The target is large ribosomal subunit protein uL29 from Desulfovibrio.

Target sequence: MADKKKAISRETTAELRNLSVAELSEKLAQQRLDLLHARFQLATAQLEKVSELKAMRKQVARISTILKEKAREDIHAGS

Starting binder sequence: NDNETPEDAALFRSPADQAAMAYVYAEARLHDRAVAMVKRILKRDPGTSSATLVRRVKKRYPKLILAEIKLIVKLVMGDEAAMAQ

Predicted starting complex, target first:
């Protein structure tokens, strides 16, 4: 059971920019669900590190921003 | 120092990017209300099915996506089951 997702939960902007619009959309949805899960753990006093919640919020915002950038590029290049 | 890293500063240059962060916080508040709603329903009627909970939460909070609502219901019901044994 390789639980490496914790080690790479903070993907870099460069790594995110290599993803397609579809992949970014899926990753955004998954990251939002992960954030929801973490917030539930905080509400039930199960969250081990509150600082991870802050990092997860920033990651959601980061993915969203890059997705918007790529969507603008697709409009210019593909439509 | 929540937004002071150089990487974060570069990402949050525009009003649209700042709006993305504000959206994250706004969605979090909606999720908290949905969690409280599900807990309240189960406190009054512990036999309420997950399907009924999902339907009720979606009706009350239509802006929430079904995947989010299903996760909330799953997590609350799982937590309640663990407490009740």

All structures and binding outcomes here are computed predictions that only experiments could confirm.

Q: What does V76W, in the binder's fourth helix, do to the starting design?

A: Predicted affinity holds about level. Valine and tryptophan both rest against target F40, so the larger side chain finds no new partner. The starting design remains the running best.

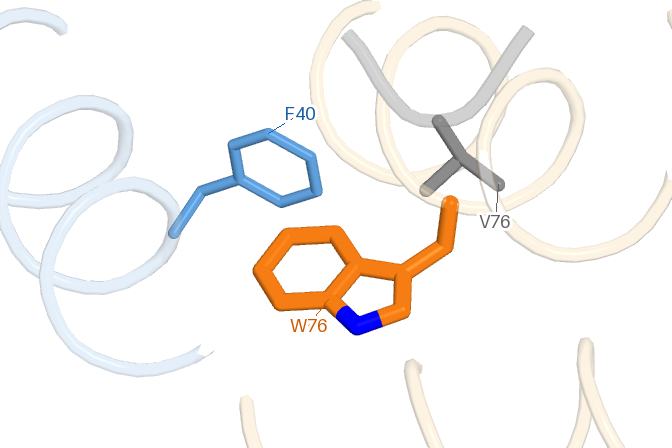
V76W beside target F40, with the old side chain in gray, the new one in orange and the target in blue. Each close-up shows one of several predicted models, with close polar atoms joined by dashes; the discussion ignores those that don't recur across predictions.

Q: How does D79H, further along that helix, fare?

A: It outperforms the start in silico and becomes the running best. Aspartate touches target F40, while histidine reaches both F40 and T44. Its ring plausibly makes a better neighbor for phenylalanine than a charged carboxylate does.

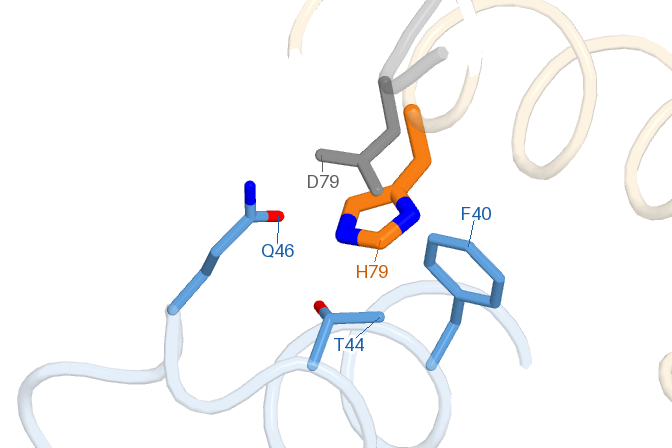
D79H with target F40, T44 and Q46.

Q: What happens when L75S and H79N are made together in the fourth helix?

A: Computed binding goes down, and neither mutation is kept. Leucine spans target H37 and F40, whereas serine touches only F40. Asparagine gives up histidine's hold on target F40 and T44, and contacts shift elsewhere too. Smaller polar side chains probably cover this aromatic patch poorly, though the trial cannot divide the blame.

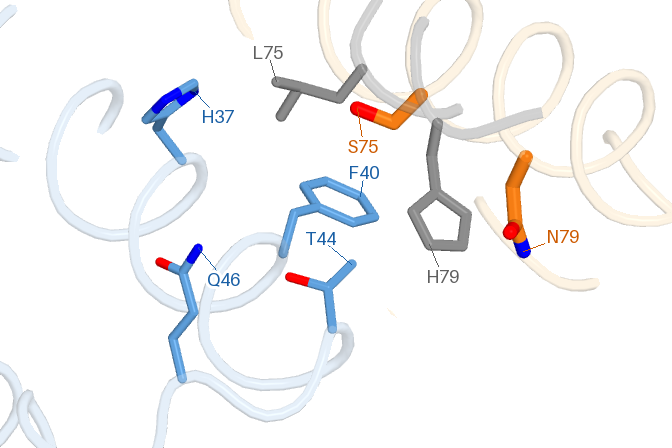
L75S and H79N with target H37, F40, T44 and Q46.

Q: What is the effect of A67W, early in the fourth helix?

A: The variant is far less likely to bind, by the model, and is dropped. Alanine sits against target L33, but with tryptophan the binder can no longer be placed reliably. A reasonable inference is that a spot suited to a methyl group has no room for an indole ring.

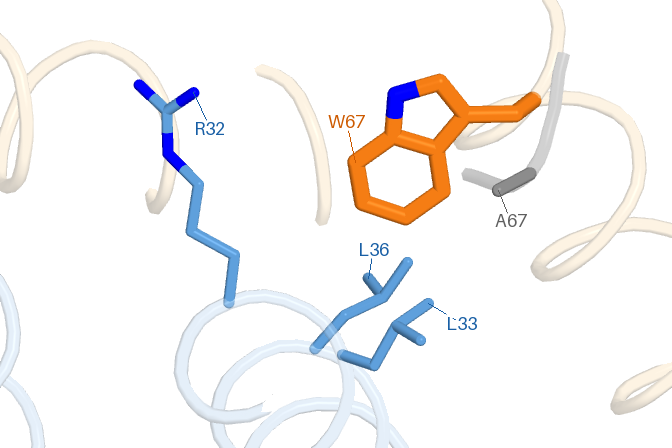
A67W with target R32, L33 and L36.

Q: How does the binder respond to E4I in its opening loop plus D8G in its first helix?

A: Computed binding is about the same, so the running best stands. Binder E4 and D8 form salt bridges with target K58 and R62, respectively, and neither replacement keeps a lasting contact. These bridges may be worth little in this design, as is common for charge pairs exposed to water.

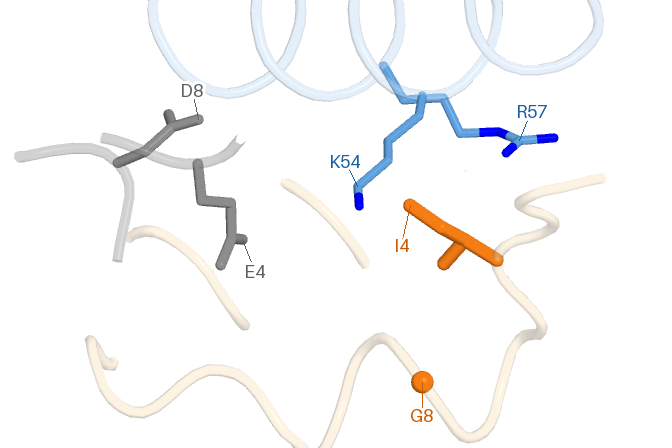
E4I and D8G with target K54 and R57, the old binder overlaid on the new pose.

Q: Does Y25R, in the second helix, change the prediction?

A: Predicted affinity hardly moves, and the mutation is not kept. Tyrosine lies against target R57, while arginine finds no stable partner. The ring's contact therefore appears dispensable.

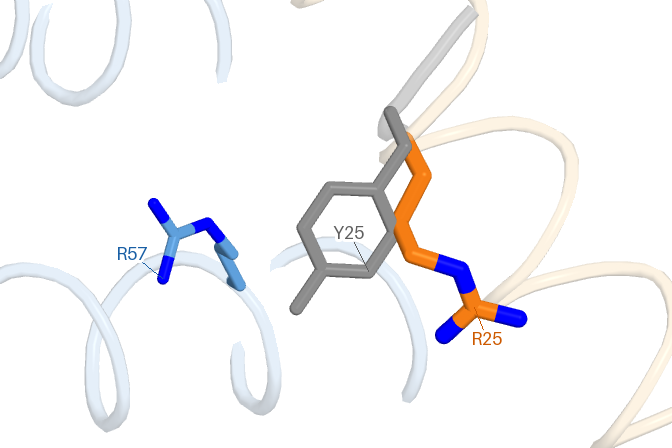
Y25R beside target R57.

Q: What comes of pairing D17G with E27T, both in the second helix?

A: The pair is superior by the score and joins D79H in the running best. Binder D17 had a hydrogen bond to target T65, and binder E27 a salt bridge to target R32; the replacements only graze those partners. Meanwhile, binder E7 gains a salt bridge to target R17, D8 a hydrogen bond to target T13, and L11 a contact with target T65. Trimming the side chains may let the first helix settle more closely, but neither mutation can be credited alone.

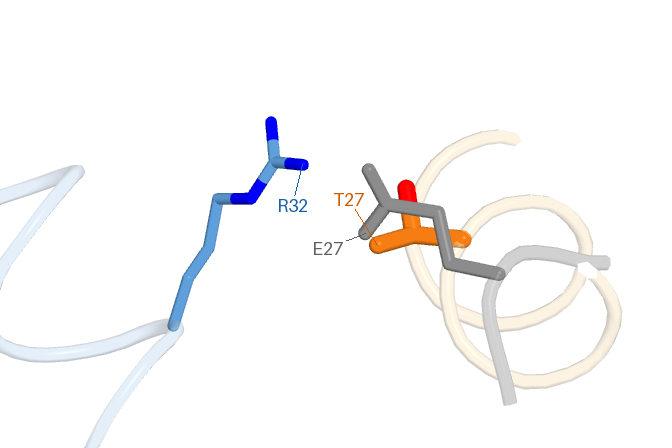
E27T beside target R32.

Q: Where do A20L and V24A, a turn apart in the second helix, leave the design?

A: Predicted affinity falls sharply, and both are discarded. Leucine trades alanine's contact with target A61 for S64, T65 and K68. At binder position 24, valine nestles among target R57, V60 and A61, and alanine holds none of them. Several more distant contacts also vanish, including the bridge from binder E7 to target R17. Either lost valine packing or crowding by leucine could be responsible.

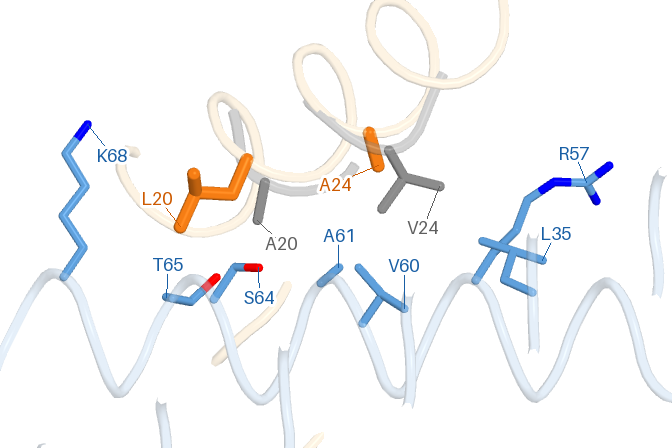
A20L and V24A with target L35, R57, V60, A61, S64, T65 and K68.

Q: What does I65P do in the loop leading into the fourth helix?

A: Computed binding goes up, and the proline is carried forward. Isoleucine only brushes target A29 and R32, and proline only brushes R32, so direct contact explains little. Binder T27 does gain a hydrogen bond to target R32. Proline restricts the backbone and may steady the loop in a useful shape.

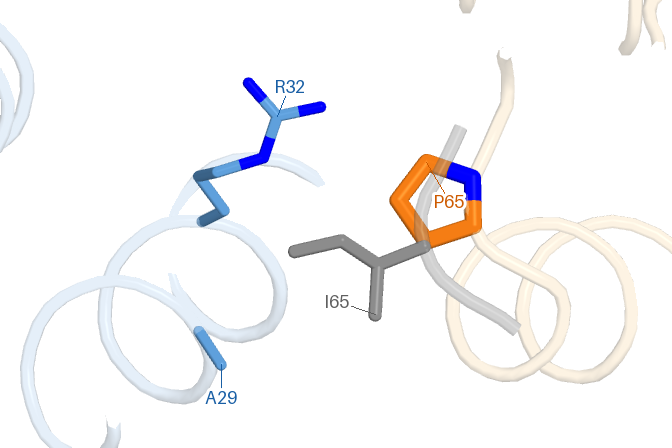
I65P with target A29 and R32.

Q: How does F12D, in the first helix, compare with the running best?

A: This variant is more likely to bind, by the model, and takes over as the running best. Phenylalanine leans on target K58 and R62, whereas aspartate forms a salt bridge with R62. Binder D2 also engages target R10 and A55, although binder D8 loses its bridge to target R62 and binder T27 its hydrogen bond to target R32. A polar residue may suit this charged surface better than an oily ring.

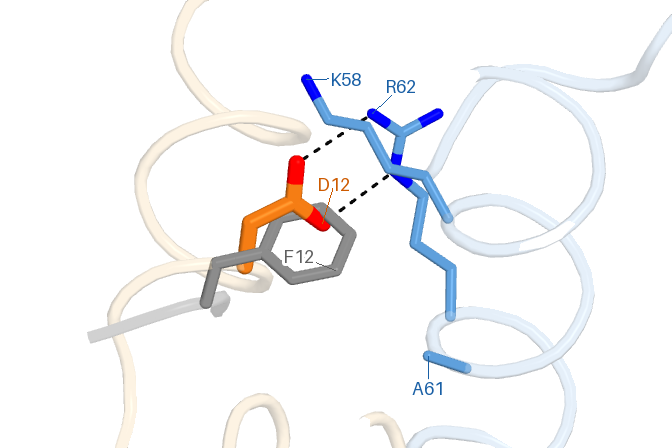
F12D with target K58, A61 and R62.

Q: What if D12R reverses the charge at that position?

A: The two designs perform about equally in silico, and aspartate stays. Arginine forfeits the bridge to target R62 and puts a positive charge near target K58. Binder L11 and M21 also lose touch with target T13 and K58, respectively. Since all this is tolerated, the previous gain probably owes more to replacing phenylalanine with a polar residue than to the salt bridge itself.

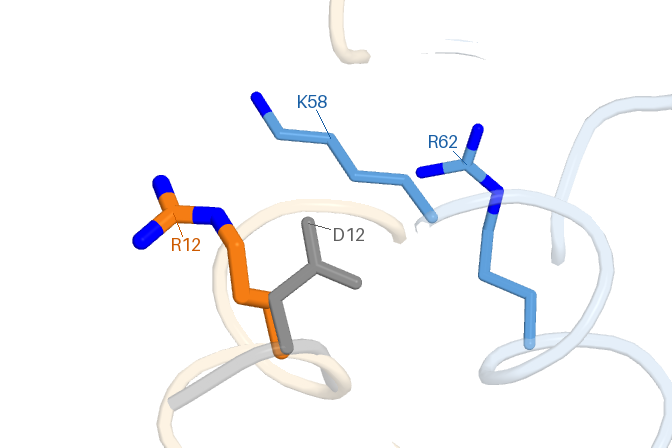
D12R with target K58 and R62.

Q: What follows from Y23F, which removes a hydroxyl group in the second helix?

A: Computed binding is essentially unchanged, and tyrosine is retained. Either ring merely skims target R32, suggesting that the hydroxyl does little at the interface. A new contact between binder E7 and target A14 brings no evident benefit.

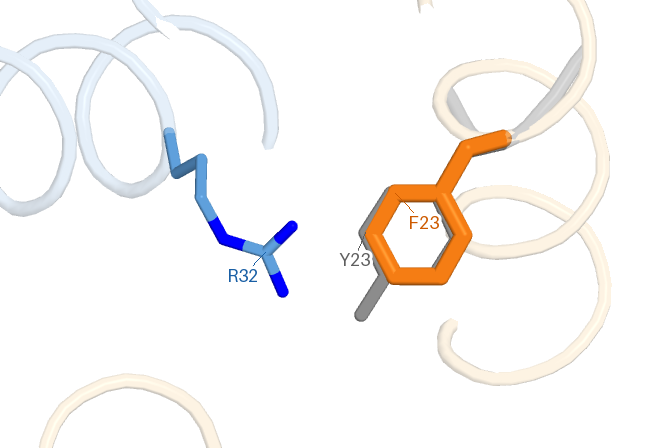
Y23F beside target R32.

Q: How do L11S in the first helix and E68W in the fourth perform together?

A: They underperform badly in silico and are set aside. Binder L11 fits among target T13, R62, T65 and I66, while binder E68 lies against target R32 and L33 and pairs with the arginine's charge. The variant has no dependable predicted placement. Serine may leave a hollow and tryptophan may crowd its site while removing a salt bridge, but their effects cannot be separated.

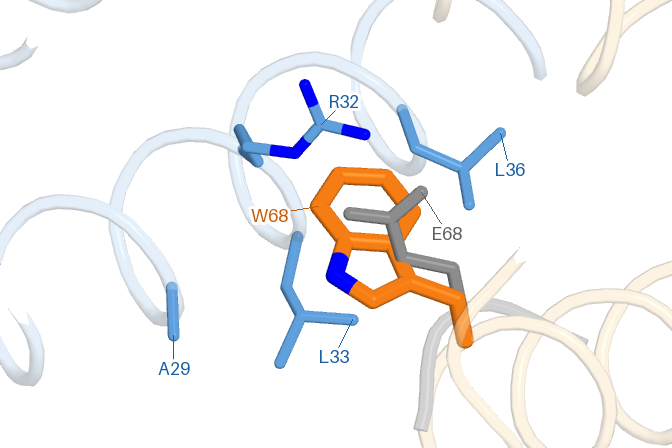
E68W with target A29, R32, L33 and L36, the variant overlaid on the earlier design's pose.

Q: What does A20L do on its own in the second helix?

A: It is roughly equivalent by the score, so the running best keeps alanine. Leucine preserves the contact with target A61 and adds S64. This points to V24A as the likely source of the steep loss when the two were combined, although the binder has since changed elsewhere.

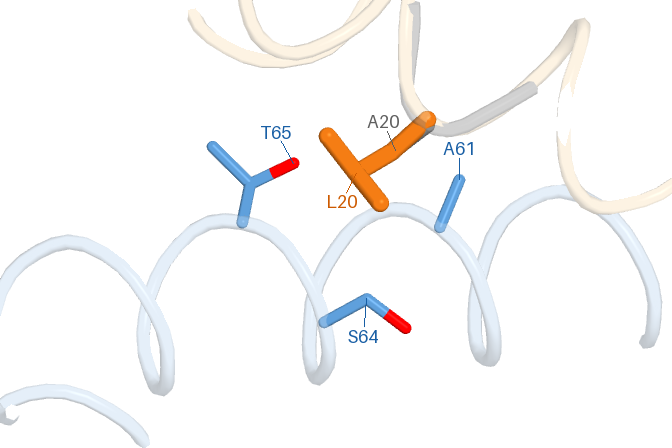
A20L with target A61, S64 and T65.

Q: What is the result of A28E with V35I, both in the second helix?

A: The variant is about as likely to bind as before, by the model, and is not adopted. Alanine touches target R39, while glutamate forms salt bridges with both R39 and R57. Either residue at binder position 35 scarcely reaches target F40, and binder L11 loses contact with target T13. The new bridges may only repay the cost of stripping water from the charges.

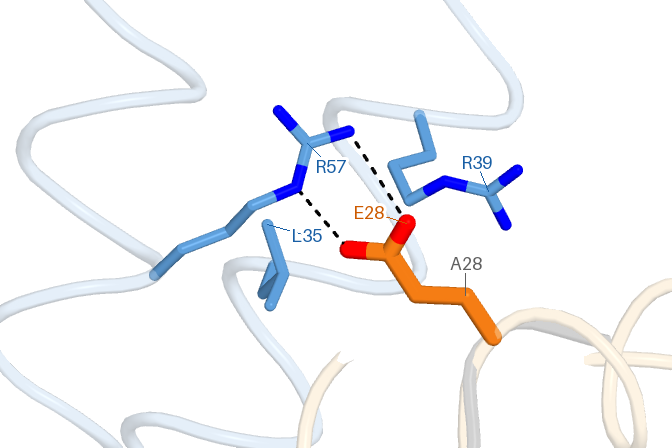
A28E with target L35, R39 and R57.

Q: How does the design fare with D8P in the first helix and V76A in the fourth?

A: It is far inferior by the score, and the running best stands. Binder D8 forms a salt bridge with target R10, hydrogen-bonds to target T13 and rests on target R62; proline makes only glancing contact with the latter two. Binder D2 also lets go of target R10 and A55, and alanine at position 76 falls short of target F40.

Proline may distort the first helix, and alanine may leave the target's ring less covered. The earlier tolerance of D8G does not settle which matters more, because binder D8 had different contacts then.

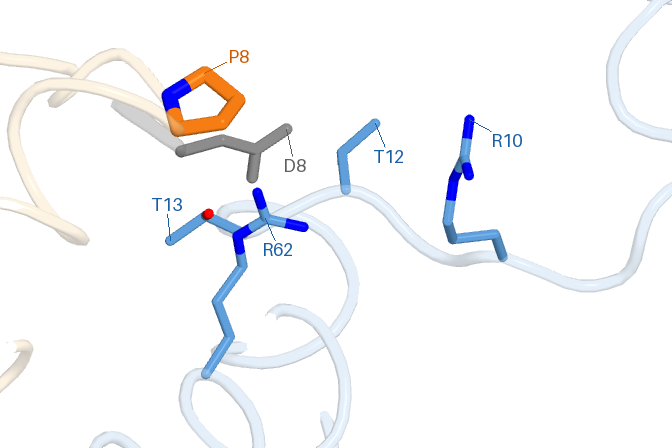
D8P with target R10, T12, T13 and R62.

The best design overall is the one reached with F12D, which also carries D17G, E27T, I65P and D79H. Its predicted affinity is far above that of the start, and its interface is modelled with confidence.

Final binder sequence: NDNETPEDAALDRSPAGQAAMAYVYATARLHDRAVAMVKRILKRDPGTSSATLVRRVKKRYPKLPLAEIKLIVKLVMGHEAAMAQ

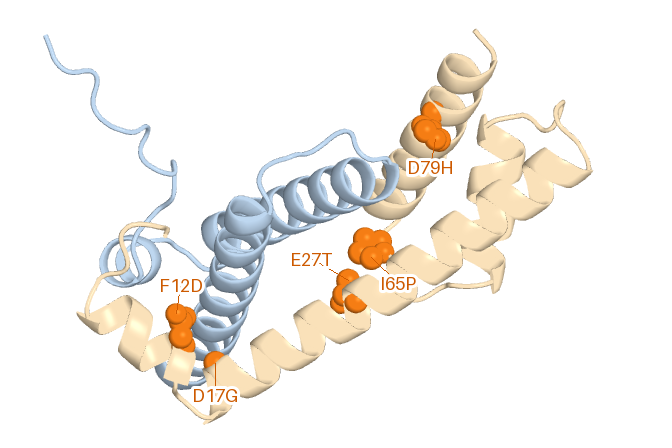
The whole final complex, with the target in pale blue, the binder in pale orange and side chains that differ from the start as orange spheres.

The predictions favor a binder that keeps nonpolar side chains against two helical surfaces of this target. On one, binder L11, M21 and V24 cover the stretch from target R57 to I66, with the evidence pointing most clearly to a need for more than alanine at position 24. On the other, binder A67, L71, I72, L75 and V76 cover target L33, L36, H37 and F40. Here a small residue is preferred at 67, and histidine beats aspartate at 79, beside target F40 and T44.

Around these patches, acidic binder residues D2, E4, E7, D8, D32 and E68 meet the target's basic side chains, though adding or removing salt bridges often changes little. The model also favors a charged residue of either sign over phenylalanine at binder position 12, proline in the loop at 65, and glycine at 17 together with threonine at 27.

The predictions argue against tryptophan at binder position 67 and against small polar residues at 75 and 79 together. They also disfavor A20L with V24A, L11S with E68W, and D8P with V76A, each a combination that shrinks a nonpolar side chain lying against the target.